# Substitutions in a minibinder against a LuxR family regulator

The target was a LuxR family transcriptional regulator from Mycobacteriales, possibly a single domain of it: MPDTSTDADSYSGATPPGPDLTAREIEVLLTWLRVGTKAAAGRTLFIGTATVKSHLTRIRQKYMAVGRPAASKSALFIRAVQDGYIDITEWDDVGLTDPDITED

The starting binder was an 80-residue miniprotein: SRQRRRYRRMRRFFRRLRRRFRRLKRRGITKAEADSILDTYENIVDPPGEDEEVKISAEFRRELNEFLKELIEILKKYLQ

Predicted starting complex, target first:
């Protein structure tokens, strides 16, 4: 759906170009960063936890391939901000959002 | 049980992380220190070697989420 080939110029006007992430990879990355766990991201995206893990592995590989490794979650968060995937000024609905994890 | 032990461990690690965060904030937390706090937080709530989620209370979830929101506000000052 998205025209991703031309969006690279708008993603990182002031920063080095990001890796060649697909729209789906960006969606998985941002969802995981917002909801806090791989399992929660899977529920949000209607995919399994293992599928989320596979996407994140691929994303980390792509960042390593362009010389900007991001092994930790905080590093990926920083990469996403640097590369324009996250507008940090609008990033305010974060945290564990799973409705049935807790018992009280 | 294993779930109960993991929950107690998570609370213990979070209490230590919270104390460290408060100490660092008092003296002016650096970007590197804020990054480290975030990484430690994420390893507590979403450990890389664990596929099963730990069930936590609604109260504890709120504590974790409030901590994360405060940390993100600090990181906003360093991220451009």
């Amino acid at each position: 759906m998205p025209d991703t080939s031309t969006d690279a110029d708008s993603y990182s006007g002031a920063t080095p170009p990001g890796p060649d992430l697909t729209a789906r990879e960006i969606e998985v990355l941002l969802t995981w960063l917002r909801v806090g766990t791989k399992a929660a991201a899977g529920r949000t995206l209607f995919i399994g936890t293992a599928t989320v893990k596979s996407h994140l592995t691929r994303i980390r590989q792509k960042y390593m391939a362009v010389g900007r490794p991001a092994a930790s979650k905080s590093a990926l968060f920083i990469r996403a901000v640097q590369d324009g995937y996250i507008d940090i000024t609008e990033w305010d609905d974060v945290g564990l959002t799973d409705p049935d994890i807790t018992e009280d | 049980s294993r779930q109960r032990r993991r929950y107690r461990r998570m609370r213990r690690f979070f209490r230590r992380l919270r104390r460290r965060f408060r100490r660092l904030k008092r003296r002016g937390i650096t970007k590197a220190e804020a990054d480290s706090i975030l990484d430690t937080y994420e390893n507590i709530v979403d450990p890389p070697g664990e596929d099963e989620e730990v069930k936590i209370s609604a109260e504890f979830r709120r504590e974790l989420n409030e901590f994360l929101k405060e940390l993100i506000e600090i990181l906003k000052k360093y991220l451009q």

The site had a polar side, with target residues K38, R43, K53 and K73, and a hydrophobic side, with F77, I78, V81, I88, V94 and L96. The binder's second helix and the acidic loop after it faced the polar side, while its third helix lay along the hydrophobic one.

All structures and outcomes here are computed predictions, untested by experiment. Each design was compared with the best one so far, called the reference.

## D46H

Predicted binding was reduced by D46H, in the binder's loop. The aspartate had formed a salt bridge with target K38 and hydrogen bonds to target W32 and the K38 backbone. The histidine variant could not be placed reliably, perhaps because a bulkier, mostly neutral ring was a poor substitute for a carboxylate beside lysine.

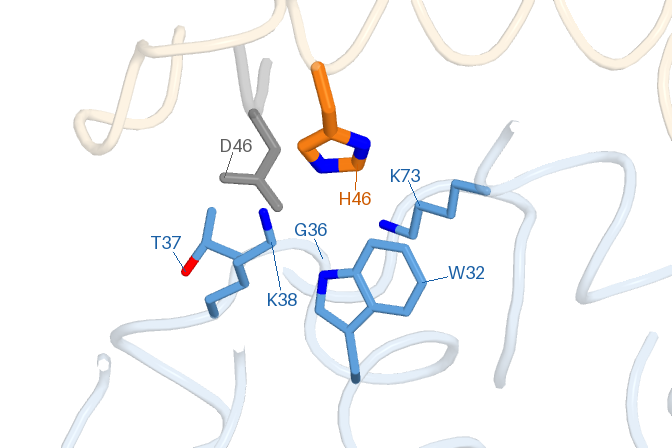
D46H, with the old side chain in gray, the new one in orange, and target W32, T37, K38 and K73 in blue. Only one of the repeated predictions is pictured each time, with dashes for its possible hydrogen bonds; a bond that most other predictions lack is treated as absent in the text.

## L68Y

The calculation favored L68Y, in the third helix, and it became the reference. Leucine had rested against target V94. Tyrosine kept that contact and also reached target L33, packing against it and hydrogen-bonding to its backbone. A longer side chain with a polar tip apparently suited this spot.

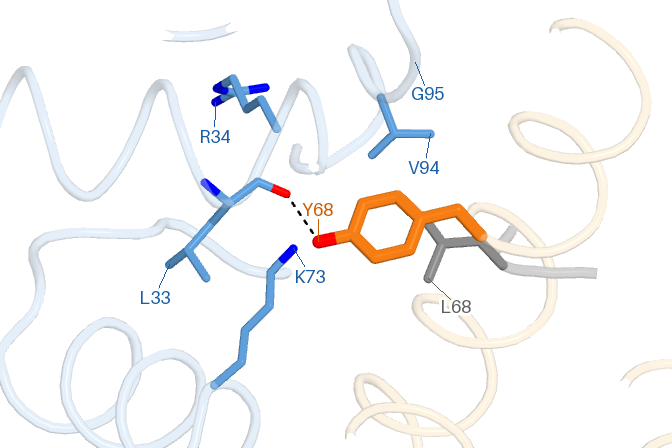
L68Y beside target L33, R34, K73 and V94.

## I56P

I56P left predicted binding essentially unchanged and was not kept. This loop isoleucine had only grazed target L96 and I101, and proline made no lasting contact, so there was probably little packing to lose.

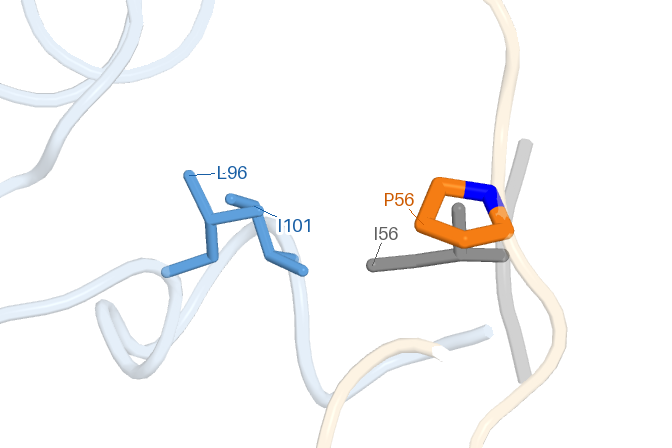
I56P with target L96 and I101.

## K76N

Predicted affinity decreased with K76N, in the third helix. Lysine had lain against target I88 and paired with target D92. With asparagine, the model found no dependable binding arrangement. The substitution removed both length and charge, and either might have mattered.

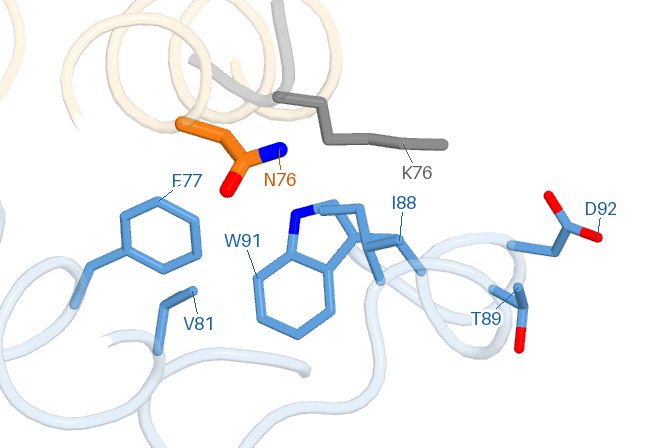
K76N near target F77, I88, W91 and D92.

## E53L

E53L made no appreciable difference to predicted affinity, and the reference stayed. The loop glutamate had touched target A39 and formed a salt bridge with target R43, whereas leucine packed against both. Nonpolar contact with the arginine's long stem may have offset the lost charge pair.

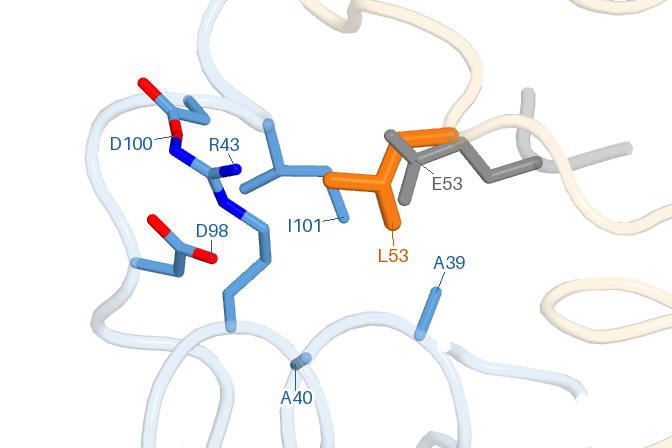
E53L with target A39, R43, D98 and D100.

## K76M

K76M was neither favored nor disfavored by the calculation, so lysine remained. Methionine gave up the salt bridge to target D92 but nestled among target F77, V81, I88 and W91. Taken with K76N, this suggested that the position needed a long side chain able to reach the hydrophobic surface, with charge optional.

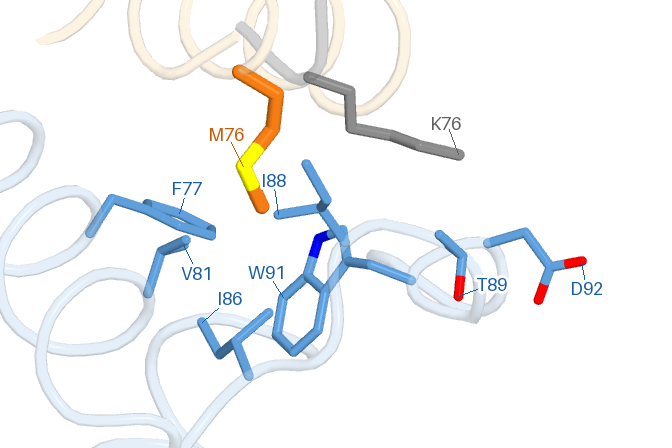
K76M among target F77, V81, I88, W91 and D92.

## I56E

Predicted binding was sharply reduced by I56E, and no trustworthy complex emerged. Isoleucine's faint contacts with target L96 and I101 could not explain this, especially as proline had been tolerated. One possibility was repulsion, since the substitution added negative charge to an already acidic loop near the target's acidic tail.

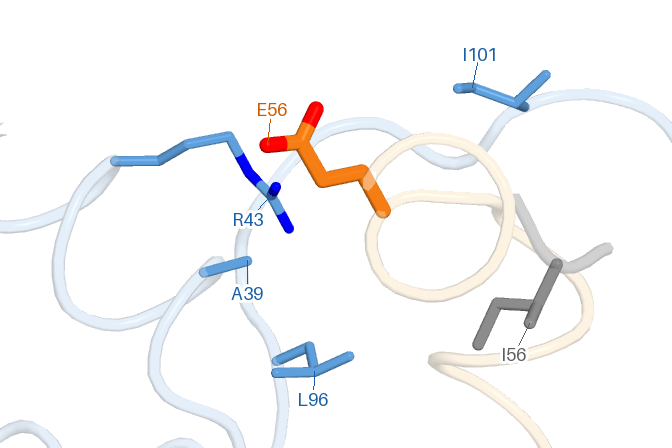
I56E laid onto the earlier design's pose, with target A39, R43, L96 and I101.

## D46N

The calculation disfavored D46N. Asparagine lost the aspartate's salt bridge and backbone hydrogen bond to target K38, only brushing target K38 and K53 as the binder shifted position. Because asparagine is close to aspartate in size, this result and D46H together pointed to a need for negative charge.

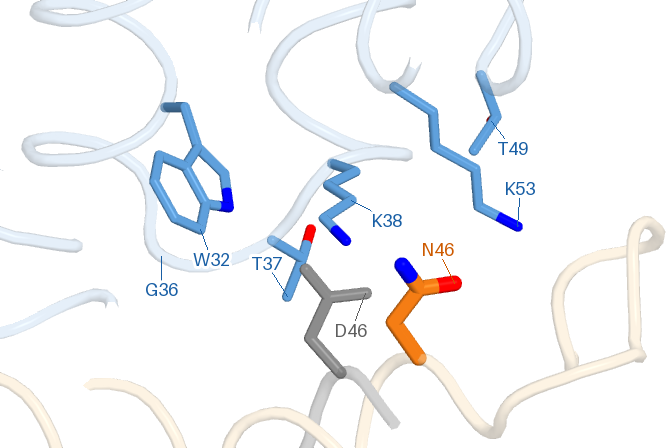
D46N with target W32, T37, K38 and K53.

## R61L+E73F

Predicted affinity fell with R61L+E73F, both in the third helix. Binder R61 had leaned on target L96, while binder E73 had sat near the like-charged target D92. Any relief of that repulsion was not enough, and the variant's placement was uncertain. Neither substitution was tried alone, so the cause remained open.

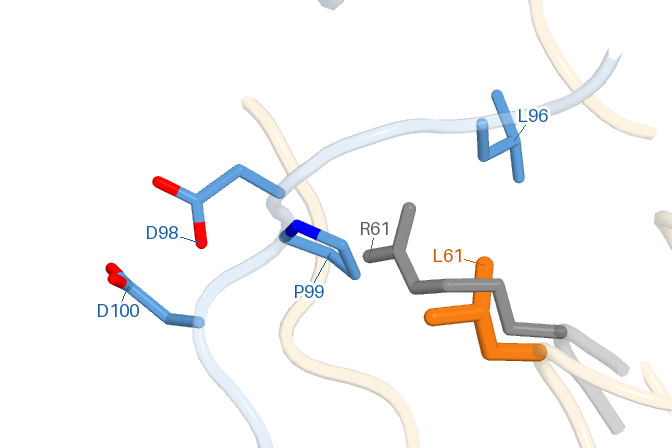
R61L near target L96, D98, P99 and D100.

## R4K

With R4K, predicted binding was about the same, and the reference stood. Neither arginine nor lysine kept contact with the target from this first-helix position, and the exchange preserved the positive charge.

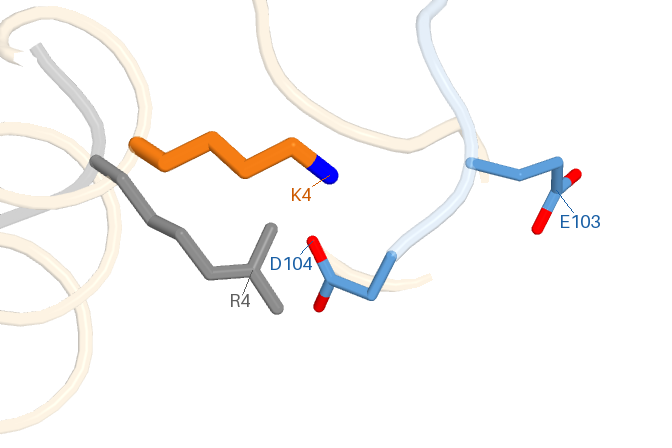
R4K with target E103 and D104.

## R4N

R4N also left predicted affinity level and was set aside. Asparagine had no persistent target partner either, suggesting that neither length nor charge mattered much here.

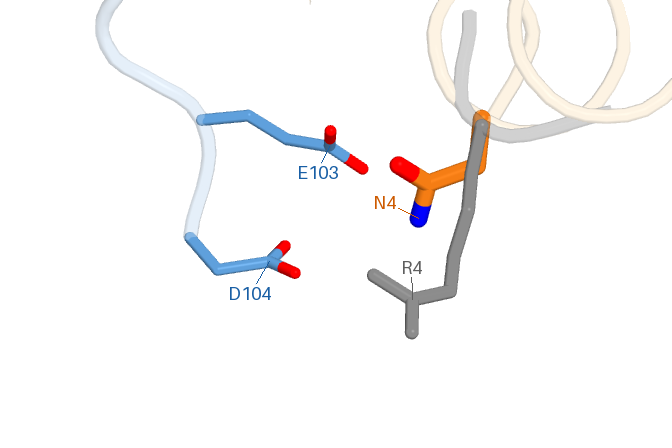
R4N with target E103 and D104.

## L75R

L75R was strongly disfavored by the calculation. The third-helix leucine had packed against target F77, and the arginine variant could not be positioned with confidence. Burying a charged group against a hydrophobic surface costs it its surrounding water, a likely reason for the loss.

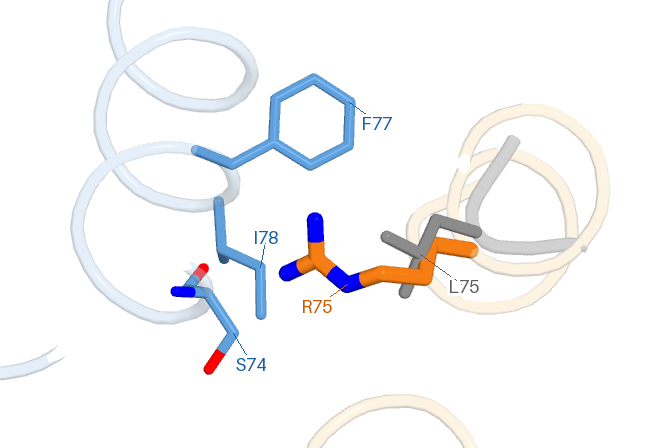
L75R laid onto the earlier design's pose, with target S74, F77 and I78.

## Y68L+K69A

Predicted affinity decreased steeply with Y68L+K69A, and the model gave no reliable complex. The pair removed the tyrosine that had reached target L33 and shortened a lysine that had lain against target V94. The drop seemed larger than undoing L68Y would explain, hinting that binder K69 contributed too.

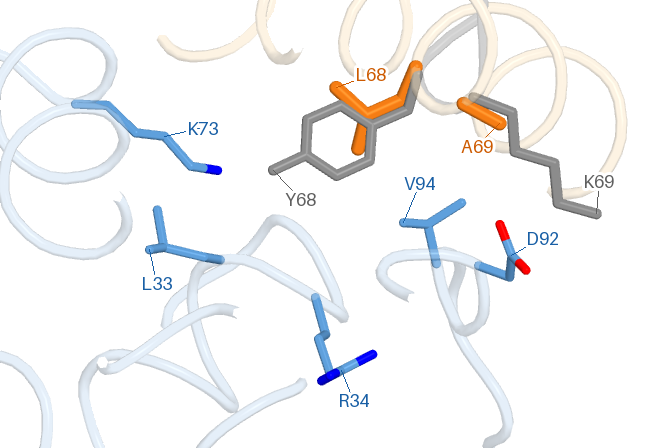
Y68L+K69A laid onto the earlier design's pose, with target L33, D92 and V94.

## D35Y+I56V

Predicted binding was greatly improved by D35Y+I56V, and both were carried forward. In the second helix, aspartate had touched target S74, whereas tyrosine packed against target I78, a good match for an aromatic ring. The loop valine made no sustained target contact.

Elsewhere, binder L38 gained packing with target F77, and the backbone of binder P47 hydrogen-bonded to target K38. The tyrosine's hydrophobic contact offered a plausible explanation, but the two substitutions were never separated.

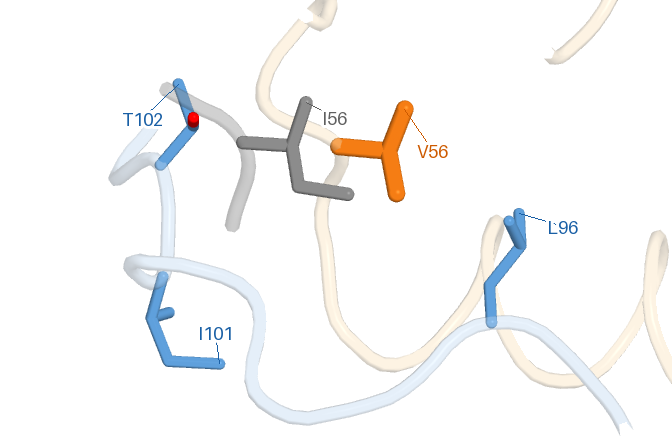
I56V with target L96, I101 and T102.

## E42Y+N65L

Predicted affinity increased with E42Y+N65L, which became the reference. In the second helix, Y42 gave up glutamate's salt bridge to target K73 and lay against target K73 and S74. In the third, L65 lost asparagine's hydrogen bond to the backbone of target L96 but still packed against that leucine, now as a nonpolar partner.

The binder's loop also adjusted: D51 formed a backbone hydrogen bond with target A39, and E52 paired with target R43, while binder D46 lost its salt bridge to target K38. The gain could have come from either substitution or both.

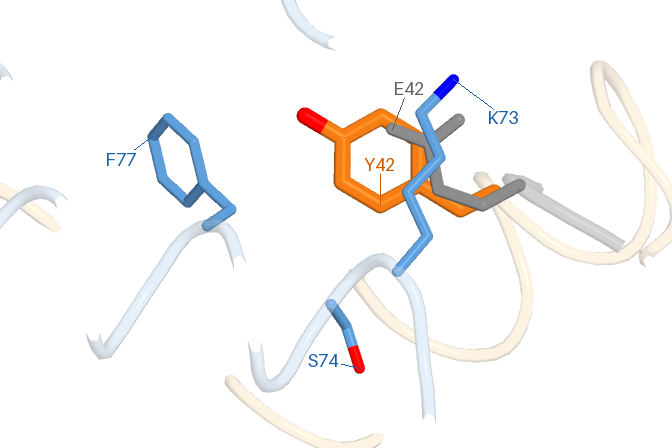
E42Y beside target K73, S74 and F77.

## D51I

D51I reduced predicted binding and was not kept. The loop aspartate had contacted target K38 and T49 and formed a salt bridge with target K53. Isoleucine merely skimmed target A39 and T49, and neighboring binder residues E50 and E52 lost their links to target K38 and R43. The aspartate probably helped hold this whole stretch against the basic surface.

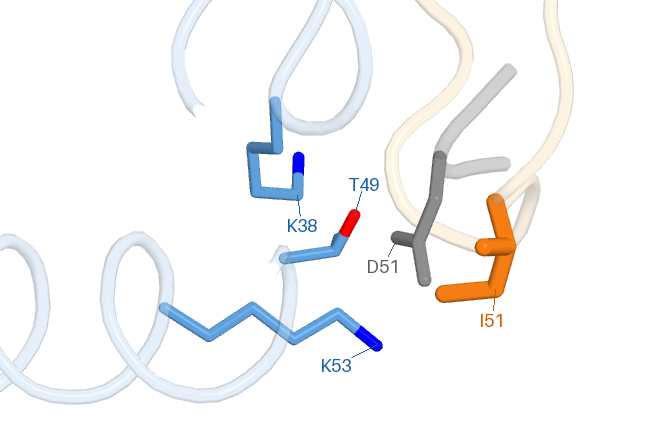
D51I with target K38, T49 and K53.

## The final design

The best design carried D35Y+E42Y+I56V+N65L+L68Y, and its sequence was: SRQRRRYRRMRRFFRRLRRRFRRLKRRGITKAEAYSILDTYYNIVDPPGEDEEVKVSAEFRRELLEFYKELIEILKKYLQ

Its predicted binding was much improved over the start, and its interface was modelled with confidence.

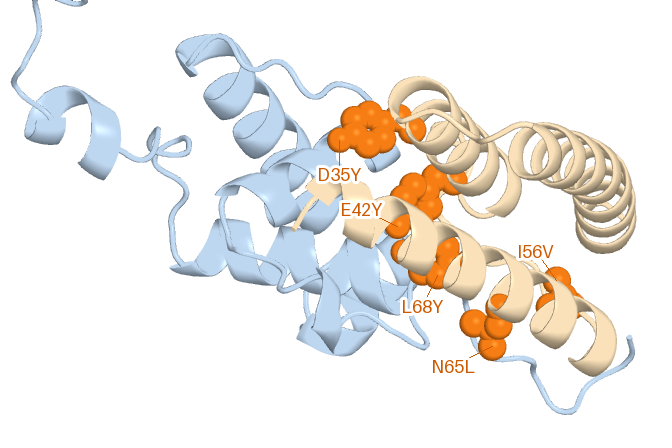
The final complex, with the target in pale blue, the binder in pale orange and side chains that differ from the start as orange spheres.

## What this target wants from a binder

Along the helices, the predictions favored aromatic and hydrophobic side chains. Binder Y68, the only substitution favored on its own, ended up against target W91 and V94. Binder Y35 met target I78, Y42 met target K73 and S74, and L65 met target L96, though each arrived as part of a pair. Binder L38, L64, I72 and L79 completed the nonpolar face, and position 76 accepted a long side chain, either lysine or methionine.

In the loop, the predictions favored acids facing the target's basic residues, particularly binder D46 and D51, which finally paired with target K73 and K53. Binder positions 4 and 53 tolerated the substitutions tried. The calculations argued against neutralizing either aspartate, shortening position 76 to asparagine, or making R61L+E73F. They argued most strongly against glutamate at 56, arginine at 75, and losing Y68 and K69 together.